User: The target is the small subunit of exodeoxyribonuclease VII from Bacteroidota: MTQKQTYTTAITELENILKQLENTEEINMDEIASKLKRASELMEFCKKQLHMIDQDLEKMIADLEK

The starting antibody Fv is: VH: QVQLVQSGAEVKKPGASVKVSCKGSGYVFKFLIIHWVRQAPGQRLEWIGEILAFDGEIKYNQKFKGRVTLTVDISASTAYMELSSLRSEDTAVYYCARSPLFHLHAFDIWGQGTLVTVSS VL: DVVMTQSPLSLPVTPGEPASISCRSSQSLVSSSGVNYLNWYLQKPGQSPQLLIYGASNRYSGVPDRFSGSGSGTDFTLKISRVEAEDVGVYYCMQSRHLPYTFGQGTKVEIK

Where do they meet?

Model: The VH loops cover a helical surface where target I11, L18, L36 and M43 lie among the charged E15, E22 and K47. Numbering is sequential along each chain. Every structure and effect on binding here is a computational prediction, not a measurement.

User: What happens with VH F31W and F102Y?

Model: VH F31 rests against target L18, L36, A39, S40 and M43, and VH F102 against target E15. The modelled interface deteriorates, and the mutant cannot be placed reliably. Tryptophan may be too bulky for that patch, but either swap could be responsible.

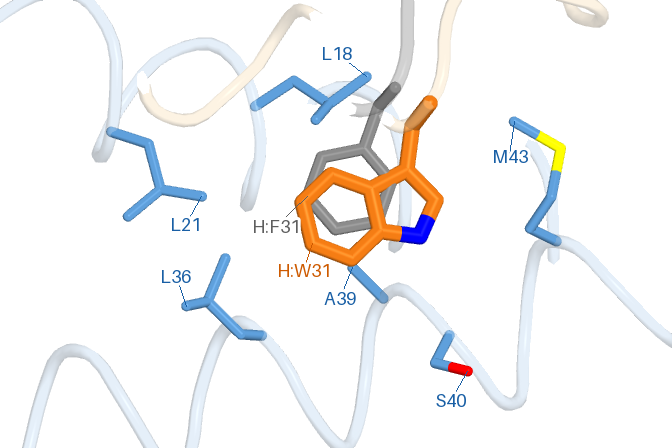
VH F31W is shown near target L18, L36 and M43, with the old side chain gray, the new one orange and target residues blue. The close-ups each come from a single predicted structure, whose polar contacts are dashed; some don't hold up in repeat predictions, and the text doesn't count them.

User: What about VH D55Q with R98K?

Model: Both original residues form salt bridges, VH D55 with target K47 and VH R98 with target E22. Predicted binding is weaker than for the start, with no dependable pose. Glutamine lacks a charge and lysine has less reach than arginine, so either bridge might suffer.

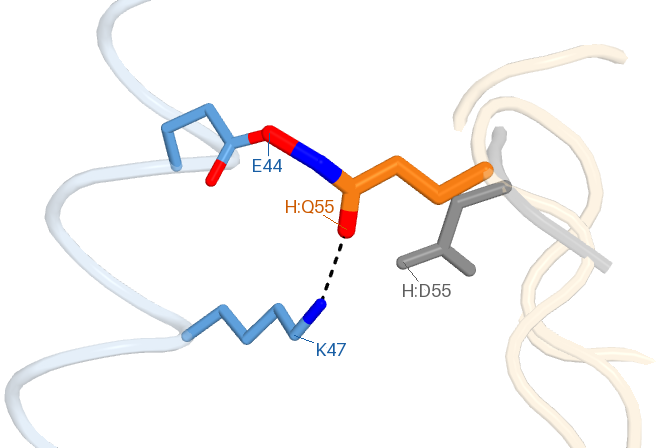
VH D55Q is shown beside target E44 and K47.

User: And VH P100Y?

Model: This CDR-H3 proline makes no consistent contact with the target. The modelled interface improves, making this the best design so far. The tyrosine lies against target L18 and hydrogen-bonds to E22, so a ring with a polar tip seems to suit this boundary between nonpolar and charged surface. The pose also shifts: VH L101 gains target L50 and VH F102 gains target I11 and L14, while VH Y27 loses target L21.

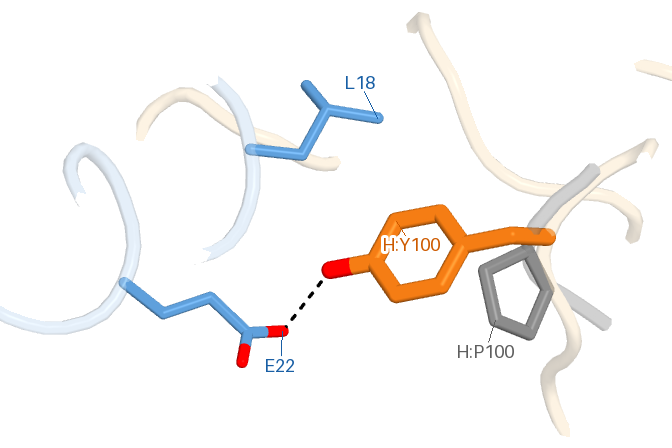
VH P100Y is shown with target L18 and E22.

User: Building on that, what does VH F102I do?

Model: VH F102 now spans target I11, L14, E15 and L18. With isoleucine, predicted binding is weaker. The new residue keeps no stable contact, probably because its shorter, branched shape cannot cover the helix as a flat ring does.

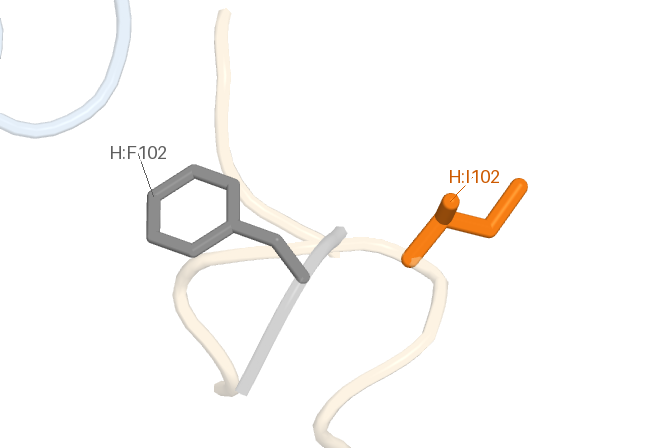
VH F102I is shown with the old binder laid onto the new pose and no target residue close enough to draw.

User: How about VH L101M with H103N?

Model: VH L101 touches target L50, while VH H103 leans on target E15 and hydrogen-bonds to it. Predicted binding is stronger, and both swaps carry forward. VH M101 meets target M43, and VH N103 has no lasting contact. Flexible methionine may fit the nonpolar surface better, though the contacts alone do not explain the gain and neither swap is isolated.

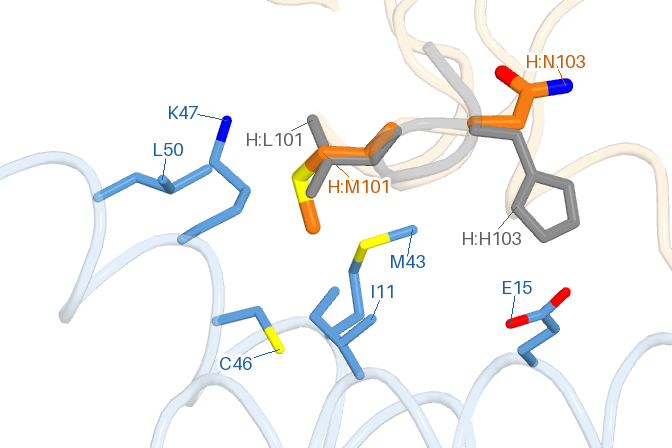
VH L101M and H103N are shown with target E15, M43 and L50.

User: What comes of VH F54Y with F102I?

Model: VH F54, in CDR-H2, covers target S40, M43 and E44, and VH F102 still covers target I11, L14, E15 and L18. The modelled interface deteriorates sharply. VH Y54 adds a hydrogen bond to target E44, but VH I102 retains only target I11 and E15, and VH K30 loses its hydrogen bond to target S40. Reduced packing probably contributes, since VH F102I is also unfavorable alone.

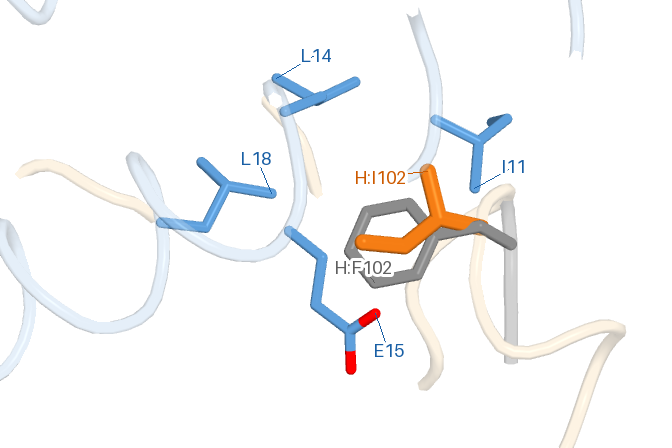
VH F102I is shown against target I11, L14, E15 and L18.

User: And VH F31H with L52V?

Model: VH F31, in CDR-H1, occupies the patch around target L18, L36 and M43, while VH L52, in CDR-H2, touches target K47. Predicted binding is much weaker, and the pose is uncertain. Histidine is more polar and valine shorter, so both could give up nonpolar contact.

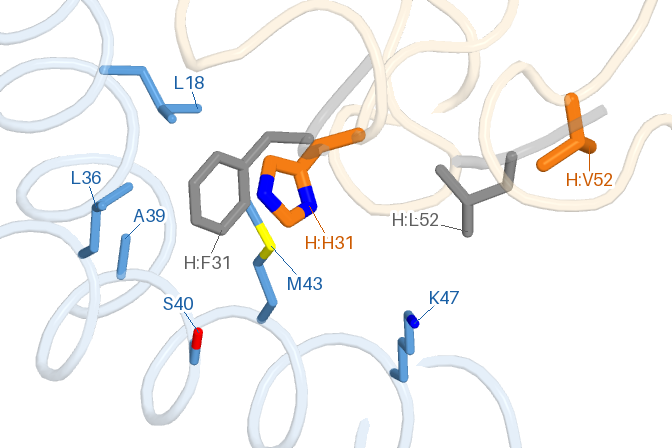
VH F31H and L52V are shown with target L18, L36, M43 and K47.

User: What does VH L52I do alone?

Model: It replaces the leucine lying against target K47, and the modelled interface deteriorates. Isoleucine only grazes target M43 and K47, although VH M101 picks up contact with that lysine. Branching nearer the backbone may fit this spot less well.

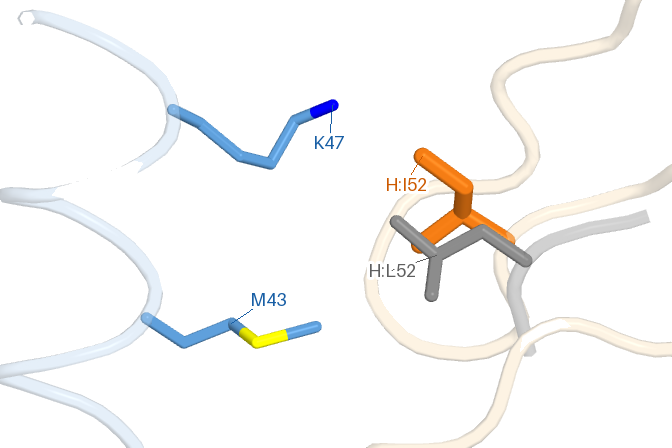
VH L52I is shown beside target M43 and K47.

User: What about VH Y100T with F102A?

Model: VH Y100 engages target L18 and E22, and VH F102 lies along target I11, L14, E15 and L18. This mutant has far weaker predicted binding and no trustworthy pose. Removing both rings plausibly strips away much of the contact surface of CDR-H3.

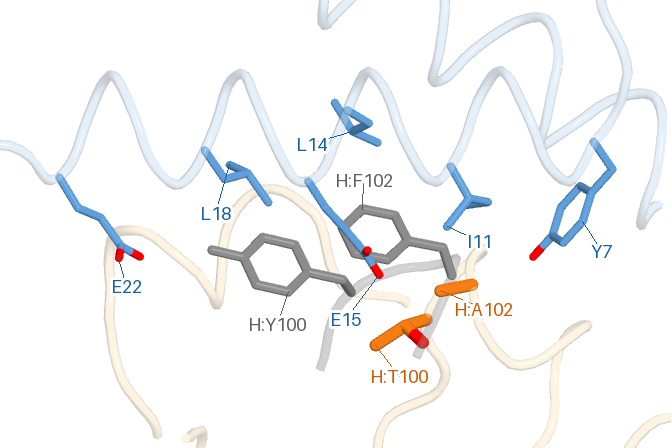
VH Y100T and F102A are shown with target I11, L14, E15, L18 and E22.

User: How does VH I33T with M101F fare?

Model: VH I33 has no regular target partner, and VH M101 touches target M43. Predicted binding is essentially unchanged, so neither swap is kept. VH F101 reaches target M43, C46 and L50, but the extra contact brings no clear benefit. The threonine might offset a gain, or the ring may add little here.

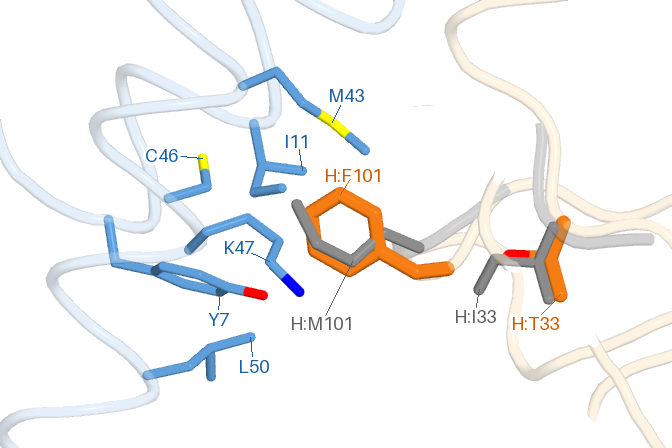
VH I33T and M101F are shown with target M43, C46 and L50.

User: And VH L52D with M101F?

Model: VH L52 sits against target K47, and VH M101 against target M43. The modelled interface improves, and this becomes the best design so far. VH D52 forms a salt bridge with target K47, while VH F101 spreads across target I11, L14, M43, C46 and L50. VH F54 also gains target K47, though VH E57 loses its bridge there and CDR-H1 sheds some packing. Charge pairing and broader nonpolar coverage may both help, but neither swap is tested alone.

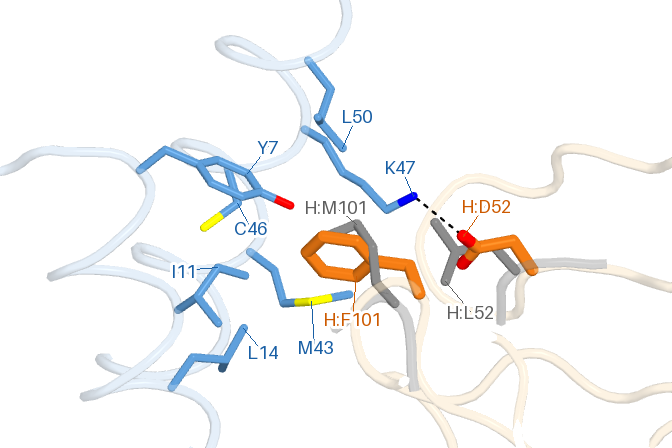
VH L52D and M101F are shown with target I11, L14, M43, C46, K47 and L50.

User: From there, what does VH D52Y do?

Model: VH D52 pairs with target K47. Predicted binding becomes much weaker with tyrosine, which finds no steady hold on the target. The lost charge, the added bulk or both are likely causes.

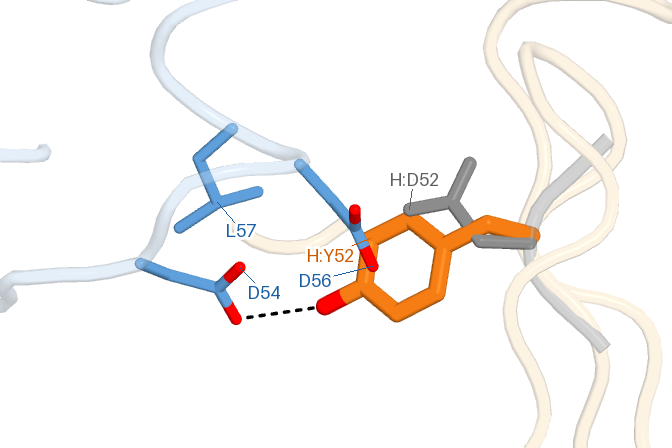
VH D52Y is shown near target D54, D56 and L57, with the old binder laid onto the new pose.

User: What about VH D55N with F102L?

Model: VH D55 also bridges to target K47, and VH F102 contacts target I11, L14, E15 and L18. The modelled interface deteriorates. The neutral asparagine merely brushes target K47, and the leucine no longer reaches target L18. Either loss could account for the result.

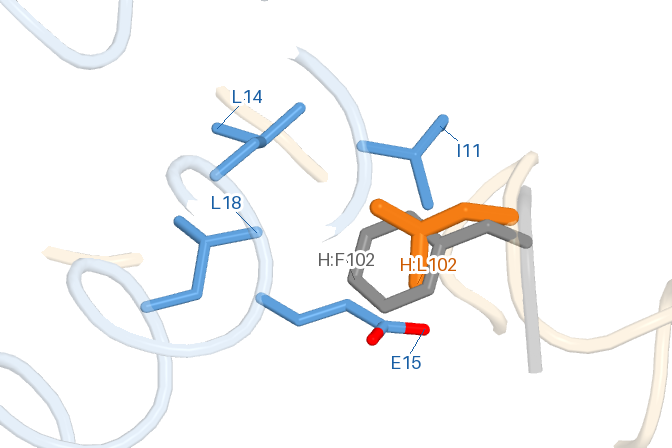
VH F102L is shown with target I11, L14, E15 and L18.

User: And VH Y100I with VL L99S?

Model: VH Y100 touches target L18 and hydrogen-bonds to E22, while VL L99, in CDR-L3, has no persistent target contact. Predicted binding is weaker. Isoleucine keeps target L18 but loses the hydrogen bond, and the serine gains no contact. That suggests the tyrosine's hydroxyl matters, although an indirect VL effect remains possible.

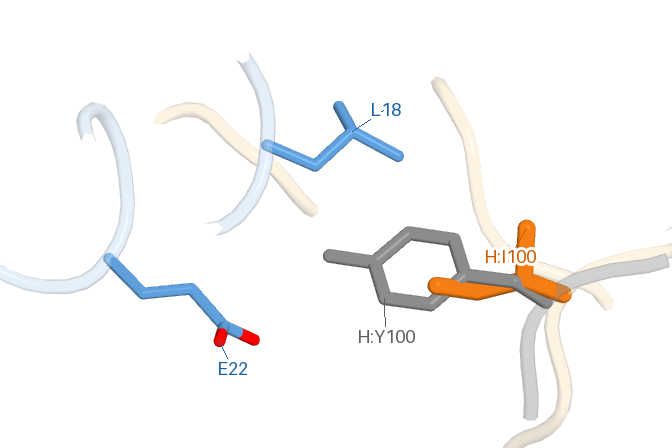
VH Y100I is shown beside target L18 and E22.

User: What happens with VH D52S and D55Y?

Model: Both aspartates form salt bridges with target K47. Without them, the modelled interface deteriorates greatly. VH S52 has no settled contact, while VH Y55 lies against target M43 and K47 and hydrogen-bonds to the M43 backbone. VH E57 regains its bridge to the lysine, but these contacts apparently cannot replace the acidic pair.

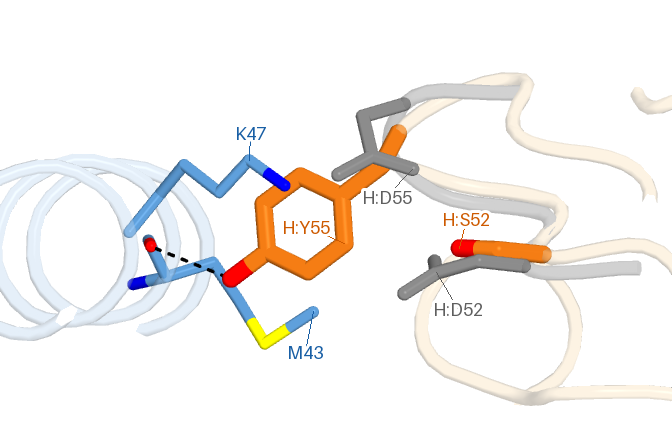
VH D52S and D55Y are shown with target M43 and K47.

User: How about VH Y100R with F101R?

Model: VH Y100 meets target L18 and E22, and VH F101 covers target I11, L14, M43, C46 and L50. Predicted binding is far weaker. VH R100 keeps target L18 and forms salt bridges with E15 and E22, but VH R101 retains only target M43 and brings a positive charge close to K47. Lost packing and repulsion probably outweigh the new bridges, though arginine at VH 100 is not tested separately.

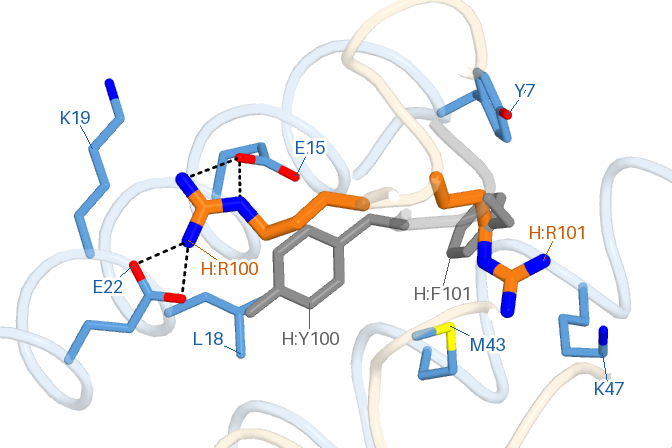
VH Y100R and F101R are shown with target E15, L18, E22, M43 and K47.

User: Which design ranks highest overall?

Model: The one that differs from the start by VH L52D, P100Y, L101F and H103N: VH: QVQLVQSGAEVKKPGASVKVSCKGSGYVFKFLIIHWVRQAPGQRLEWIGEIDAFDGEIKYNQKFKGRVTLTVDISASTAYMELSSLRSEDTAVYYCARSYFFNLHAFDIWGQGTLVTVSS VL: DVVMTQSPLSLPVTPGEPASISCRSSQSLVSSSGVNYLNWYLQKPGQSPQLLIYGASNRYSGVPDRFSGSGSGTDFTLKISRVEAEDVGVYYCMQSRHLPYTFGQGTKVEIK

Its predicted binding is much stronger than the start's, and its interface is modelled with moderate confidence.

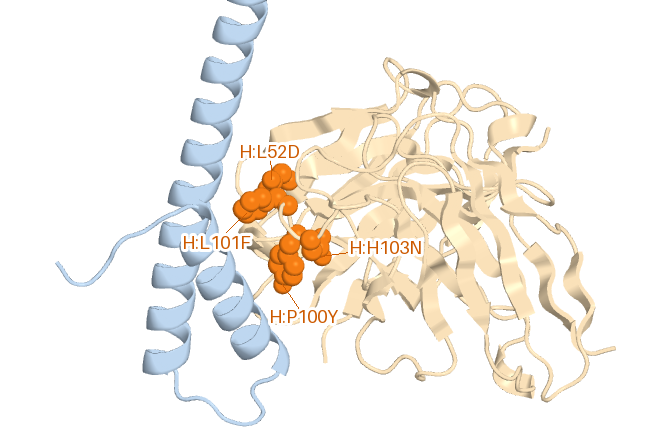
The whole complex is shown with the target pale blue, the binder pale orange and the side chains from VH L52D, P100Y, L101F and H103N as orange spheres.

User: What does this target want from a binder?

Model: The predictions favor aromatic rings over its nonpolar helical surface: VH F31 on target L18, L36 and M43, VH F54 around target M43 and E44, VH F101 reaching from target I11 to L50, and VH F102 along target I11, L14, E15 and L18. At VH 100 they favor tyrosine, which both covers target L18 and hydrogen-bonds to E22. Around these rings they favor complementary charges, with VH D52 and D55 at target K47 and VH R98 at target E22.

They disfavor smaller aliphatic residues at VH 102 and tyrosine or isoleucine at VH 52. Less certainly, because the evidence comes from paired swaps, they also argue against replacing VH F31, neutralizing VH D55 or putting a positive charge at VH 101, beside target K47.